Substitutions in an antibody Fv against a DtxR family repressor

The binder covers a patch of helices and adjoining loops, bearing both charged and nonpolar side chains, on a DtxR family iron (metal) dependent repressor from Halobacteria.

Target sequence: MSATRQSGRGCSCIHPETCIDRHQGRYLIAVYRLTRSHDERVRTGTVSDRLEVSPASVTEMFDRLESEGLVDYEKQKGVTVTARGEKVARELVRRQRVVRAFFDSELGITLSPETGYRIGFVLPDEGIDRLRKLVDDSSGYTRSDE

Starting Fv: VH: EVQLQESGPSLVKPSQTLSLTCSVTGDSVTRRLWSWIRKFPGNKLEYMGYIKLDGSTNYHPSLKSRISITRDTSKNQYYLQLNSVTTEDTATYYCASYGLRVWGAGTTVTVSS VL: DIVLTQSPATLSVTPGDSVSLSCRASQSVDFALHWYQQKSHESPRLLIKYTAFLVSGIPSRFSGSGSGTDFTLSINSVETEDFGMYFCQQTGQRPFTFGGGTKLEIK

Predicted starting complex, target first:
């Protein structure tokens, strides 16, 4: 995938469509979730096991994420998210969860975490916001108030 | 707004079939997924099953041999049928939307001789 | 079947106290954990969907957190109208199951 698209927001927002690709986002979410669980740095091997990828692929991605200011990586101590990385990770997780909640709640369809992530990543902010509203407003006239 | 109301017998004899009706107002019964939940004495809740948009169903495995959930578009109702009841089926029965945002008032059914 | 264990069974508090109710799943439900309130002679009322999605119309003193197997419903500054039963429910795996409930009562 060509990464030539640049957001006018200067990448400080770290929105998936502006500053980070879908592959980077998977790693960032994994680091975020694992560091929340242990409240300490997460080793390369742990992320490698979680994502079922080679340690070399993990190290390579950590270097990329660090260069973008999303993680703090120390080769012998592991990785944690930066404040910016946490903000981006939380937004990606929120989008995934809104999509999965909508499909389950309104359609009775259980989306896999990966499918939910992919859909959430590509939708514009307005799409996510409208899906969230549909989940919140499932009172029987959810469309008449727009 | 969507409103749900259960109706049916309050007393059923063992081995008989329990039949309950949920009347839906404020939405079409075919536009949403609809469920039945029951609450046993002692505050134990059980998600019994639901009917999907295409009319197919999903049932709790322990009830699968005895339960049927159906709907009638012309009456805007959906139904619970539970065969071969025992005293252990005594509970308050609720109809509700699939996501449980909207609930009926509940109807208490006692299974007794 | 996924078993949801709620604790404590009963929680006695004075209005104005802040409380936390626990729900523990026997295996991961990811984020598909929901919270309901049921007052005497009323139908259950949905408070929180999917761990932390506060339902429209529910007071902001209610909040939810957790993931995987451990979940918490928090009530900041309990009001007299909050007393009643609280249930968690999971939809991460069929069959969908409920916890046994926590009774919130006035001290």

Binder residues carry H: for the heavy chain or L: for the light chain, target residues have no prefix, and numbering is sequential along each chain. All structures and outcomes are inferred from computational predictions rather than measured. Each trial alters the incumbent, the best design so far.

Trial 1. Problem: L:F53 in CDR-L2 rests against R97, V98 and R132. Predict the effect of L:F53->G on complex formation. Solution: It is predicted to be disfavoured, and the starting design stays. The variant cannot be placed reliably, but losing the ring probably leaves V98 and the arginine stems uncovered.

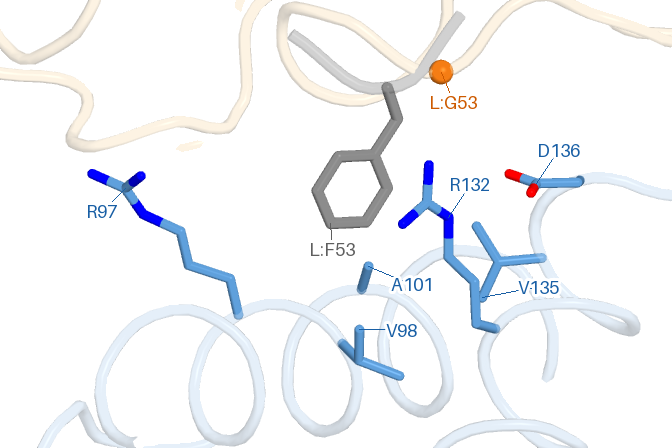
L:F53->G near R97, V98 and R132, with the old side chain gray, the new one orange and target residues blue. These views use one predicted model apiece and draw its polar contacts as dashes; some don't hold up in repeat predictions, and the text doesn't count them.

Trial 2. Problem: L:D30 in CDR-L1 forms a salt bridge with R100. How does L:D30->T affect the bound state? Solution: The modelled bound state is greatly destabilised, so aspartate stays. No dependable pose emerges; the likely cost is the charge that pairs with R100.

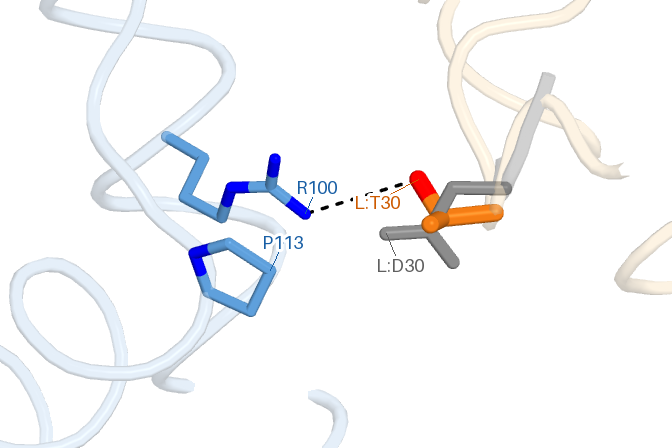
L:D30->T with target R100 and P113.

Trial 3. Problem: L:Y50 in CDR-L2 lies against A101 and D104 and hydrogen-bonds to the latter. True or false: L:Y50->K strengthens binding. Solution: False; predicted binding is far weaker, and tyrosine stays. The pose is uncertain, but a flexible cation apparently cannot replace the ring and hydroxyl, even beside an acid.

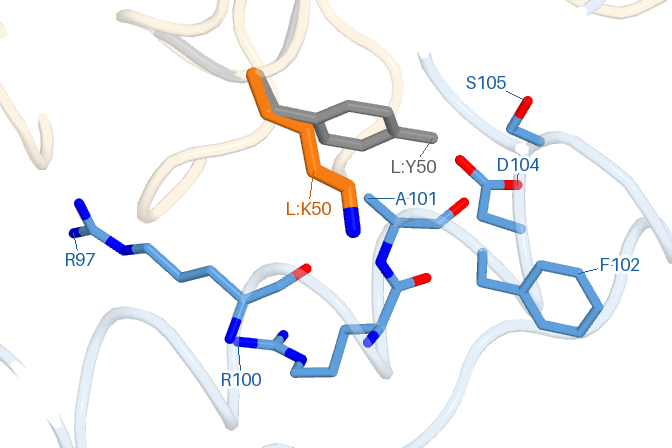
L:Y50->K laid onto the incumbent's pose, near A101, D104 and S105.

Trial 4. Problem: L:F31 in CDR-L1 leans on R97 and R100. What does L:F31->Y do to complex formation? Solution: It is predicted to be strongly disfavoured, and the incumbent stands. The added hydroxyl may be hard to accommodate, though there is no trustworthy structure to show why.

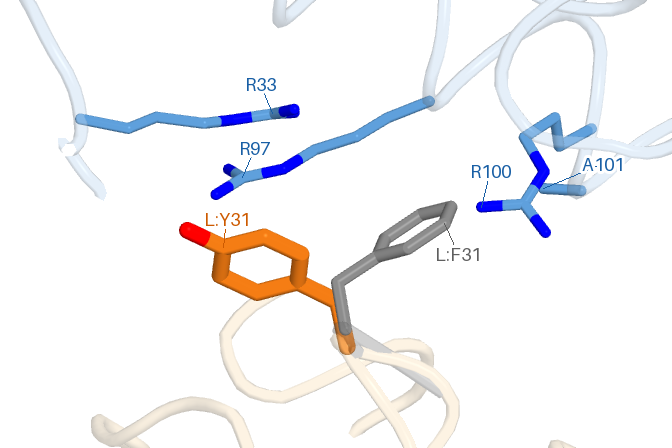
L:F31->Y with target R97, R100 and A101.

Trial 5. Problem: H:R32 in CDR-H1 only grazes E106, G140, Y141 and T142. How would you characterise the impact of H:R32->P on the bound state? Solution: The computed complex is greatly destabilised, so arginine remains. The variant has no settled pose, and such light contacts hardly explain the loss. Proline may distort the loop's backbone.

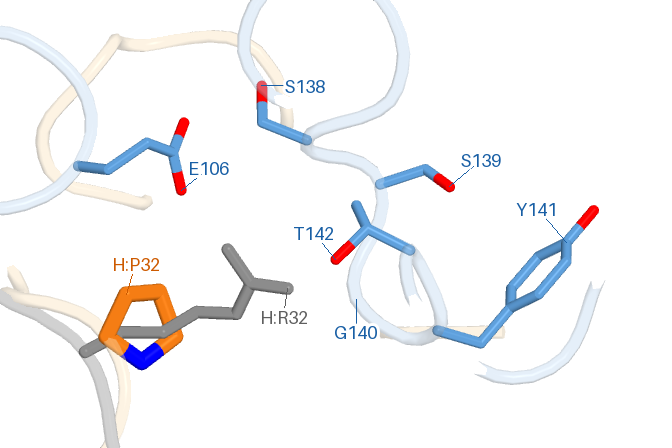
H:R32->P laid onto the incumbent's pose, near E106, G140, Y141 and T142.

Trial 6. Problem: L:D30 pairs with R100. True or false: L:D30->S strengthens binding. Solution: False; binding is expected to be much weaker, and aspartate is kept. The pose is again unresolved. Serine fails as branched threonine does, which points to the missing charge more than to shape.

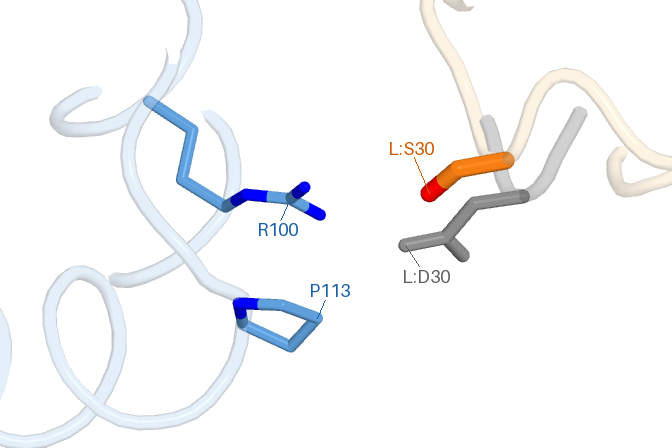
L:D30->S with target R100 and P113.

Trial 7. Problem: H:Y98 in CDR-H3 hydrogen-bonds to D104 and touches S105 and G108. Predict the effect of H:Y98->R on complex formation. Solution: It is predicted to be essentially unaffected, and tyrosine stays. Arginine forms a salt bridge with D104 and bonds to its backbone, plausibly offsetting the lost ring packing.

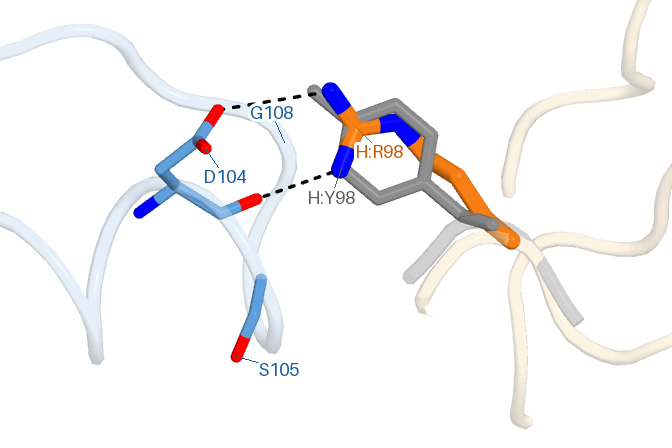
H:Y98->R with target D104, S105 and G108.

Trial 8. Problem: H:G99 in CDR-H3 has no lasting target contact. How does H:G99->N affect the bound state? Solution: The modelled bound state is stabilised, and this variant becomes the incumbent. Asparagine sits against S105 and hydrogen-bonds to its backbone. L:Y50 also gains a bond to that backbone, while L:F53 leaves R97. Better anchoring of S105 probably accounts for the gain.

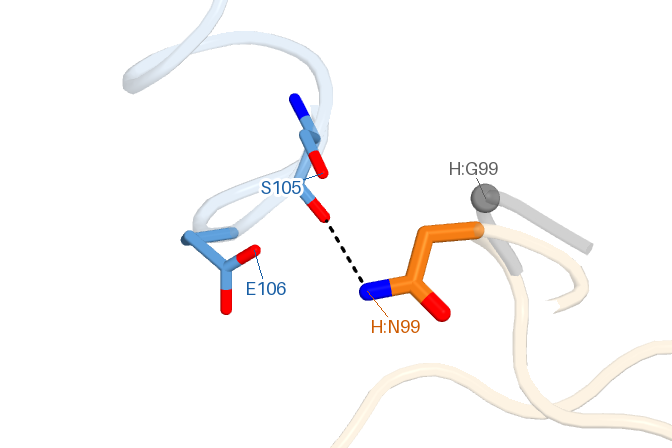
H:G99->N with target S105 and E106.

Trial 9. Problem: H:N99 now touches S105 and bonds to its backbone. True or false: H:N99->S strengthens binding. Solution: False; predicted binding weakens, so asparagine stays. Although H:Y98 gains packing against D104, serine merely brushes S105 and seems too short to keep the hydrogen bond.

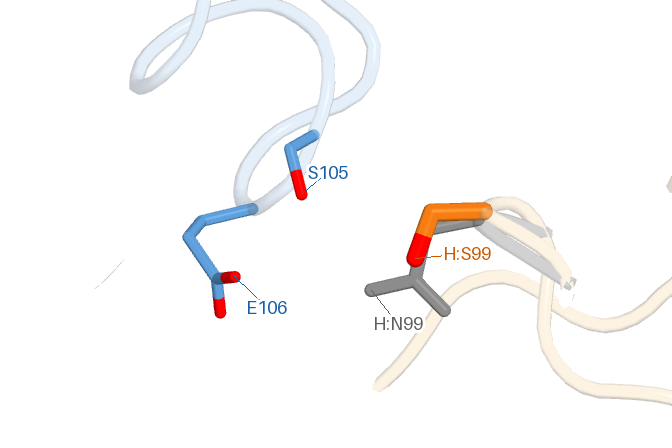
H:N99->S with target S105 and E106.

Trial 10. Problem: L:F31 lies against R97 and R100. Predict the effect of L:F31->W on complex formation. Solution: It is predicted to be disfavoured, and phenylalanine remains. Tryptophan meets R97, V98 and A101 but leaves R100, and L:Y50 loses its bond to the S105 backbone. Together with the tyrosine result, this suggests a site that suits a plain phenyl ring better than a larger, more polar one.

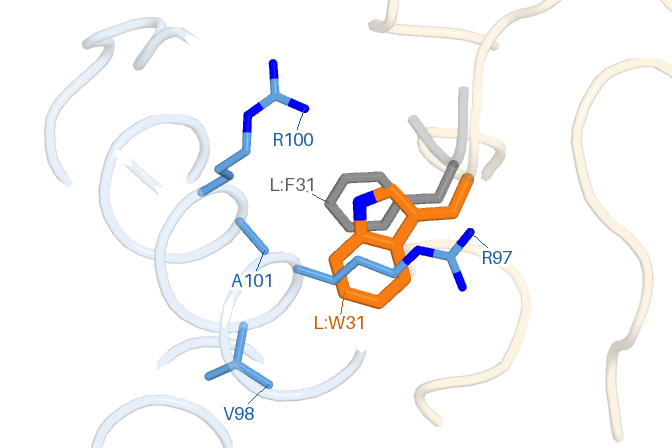
L:F31->W with target R97, V98, R100 and A101.

Trial 11. Problem: H:L33 in CDR-H1 contacts L107. What is the impact of H:L33->M on the bound state? Solution: Its computed stability is about the same, and leucine stays. Methionine reaches both L107 and G108, and H:Y98 gains a bond to the D104 backbone. However, H:N99 loses its hold on S105, and H:R31 approaches the like-charged R143. These changes may cancel.

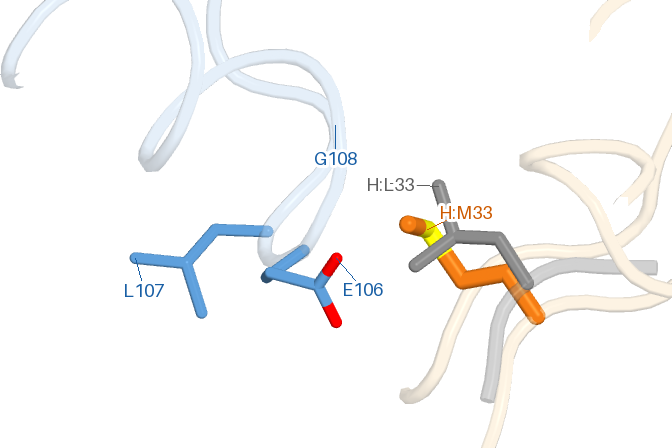
H:L33->M with target E106, L107 and G108.

Trial 12. Problem: In the incumbent, H:Y98 hydrogen-bonds to D104 and rests on G108. True or false: H:Y98->H strengthens binding. Solution: False; predicted binding is far weaker, and tyrosine is retained. Histidine bonds only to the backbone of D104, and H:N99 loses its bond to the S105 backbone. Tyrosine and arginine both reach the D104 carboxylate, which the shorter histidine apparently cannot.

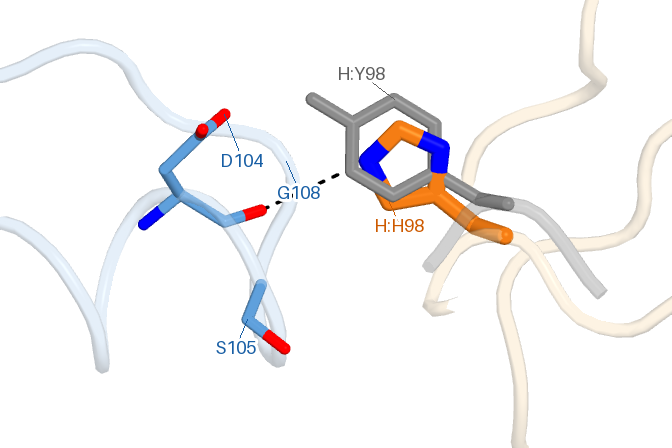
H:Y98->H with target D104, S105 and G108.

Trial 13. Problem: L:F53 now covers V98, R132 and V135. What does L:F53->W do to complex formation? Solution: It is predicted to be favoured, giving a new incumbent. Tryptophan keeps those partners and adds A101. L:Y50 gains a bond to the A101 backbone, and H:R101 and H:V102 settle against S139. The broader ring probably fills this largely nonpolar patch better, consistent with the loss on changing to glycine.

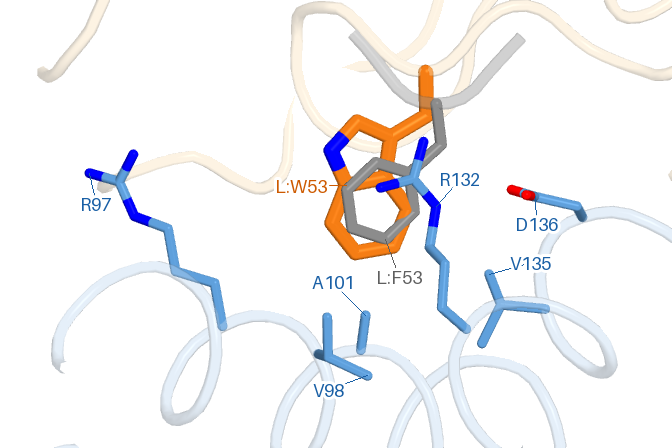
L:F53->W with target V98, A101, R132 and V135.

Trial 14. Problem: L:Y50 now touches A101, S105 and V135, and hydrogen-bonds to D104 and the backbones of A101 and S105. How does L:Y50->V affect the bound state? Solution: The modelled complex is severely destabilised, so tyrosine stays. No reliable pose is available, but valine, like lysine, presumably cannot combine broad ring packing with hydrogen bonding.

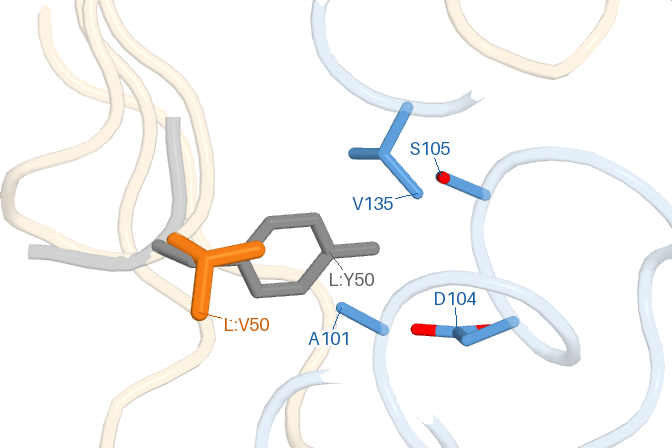
L:Y50->V with target A101, D104, S105 and V135.

Trial 15. Problem: L:A32 in CDR-L1 makes no consistent target contact. True or false: L:A32->F strengthens binding. Solution: True; predicted binding improves, and the variant becomes the incumbent. The new ring lies against R100 and D104, and L:Y50 gains packing with D104. Filling this space seems to outweigh losing the L:D30 salt bridge to R97 and the contacts of L:F31 with A101 and H:R101 with S138.

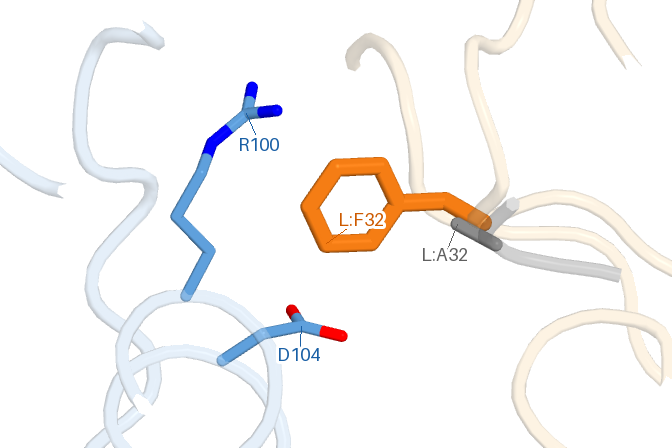
L:A32->F with target R100 and D104.

Trial 16. Problem: H:L53 in CDR-H2 has no persistent partner on the target. Predict the effect of H:L53->F on complex formation. Solution: It is predicted to be about the same, and leucine stays. Phenylalanine reaches L107, but that contact evidently adds little, perhaps because it is peripheral.

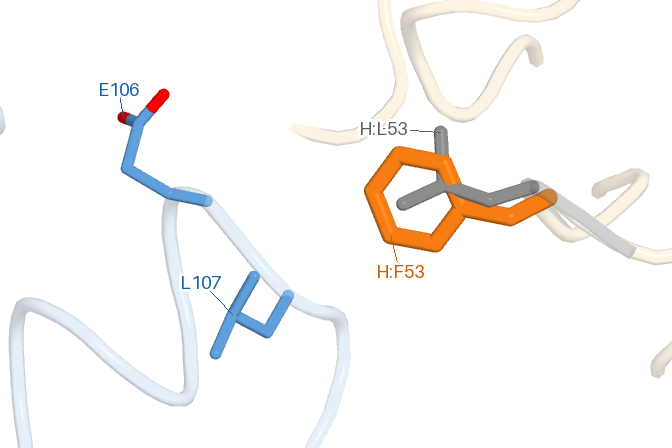
H:L53->F with target E106 and L107.

Trial 17. Problem: H:N58 in CDR-H2 does not steadily engage the target. How would you characterise the impact of H:N58->T on the bound state? Solution: The computed bound state is essentially unaltered, and the incumbent stands. Threonine also finds no partner, probably because the position lies too far from the target.

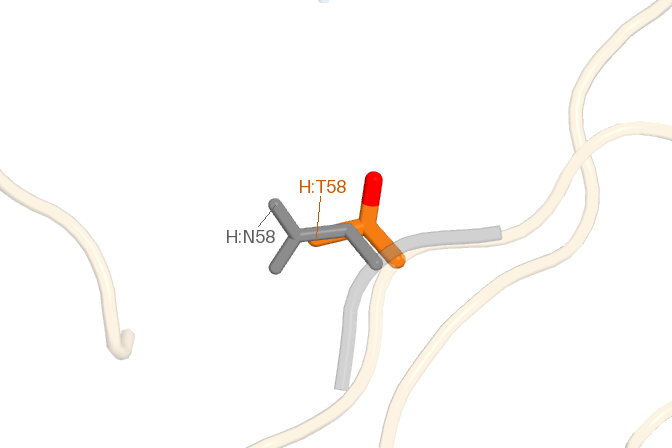
H:N58->T, with no target residue near enough to draw.

The best design carries H:G99->N, L:F53->W and L:A32->F. It is predicted to bind far better than the starting Fv, and its interface is modelled with confidence.

Final Fv: VH: EVQLQESGPSLVKPSQTLSLTCSVTGDSVTRRLWSWIRKFPGNKLEYMGYIKLDGSTNYHPSLKSRISITRDTSKNQYYLQLNSVTTEDTATYYCASYNLRVWGAGTTVTVSS VL: DIVLTQSPATLSVTPGDSVSLSCRASQSVDFFLHWYQQKSHESPRLLIKYTAWLVSGIPSRFSGSGSGTDFTLSINSVETEDFGMYFCQQTGQRPFTFGGGTKLEIK

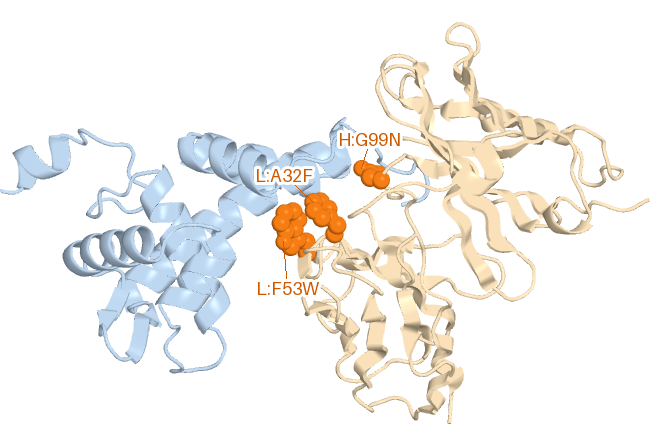
The final complex, with the target pale blue, the binder pale orange and the substituted side chains as orange spheres.

The predictions favour a binder that covers the target helix from R97 to S105 with aromatic rings and satisfies its polar groups. On the light chain, that means a negative charge at L:30 for R100, phenylalanine at L:31 against R97 and R100, and another at L:32 against R100 and D104. Tyrosine at L:50 supplies both packing and hydrogen bonds around A101, D104 and S105, while tryptophan at L:53 spans V98, A101, R132 and V135.

On the heavy chain, they favour a long hydrogen-bond donor at H:98, tyrosine or arginine, that reaches the D104 side chain, and asparagine at H:99 beside S105. The substitutions tried at H:33, H:53 and H:58 make little predicted difference. The changes to avoid are small neutral residues at L:30, larger rings at L:31, loss of the ring at L:50 or L:53, shorter side chains at H:98 or H:99, and proline at H:32.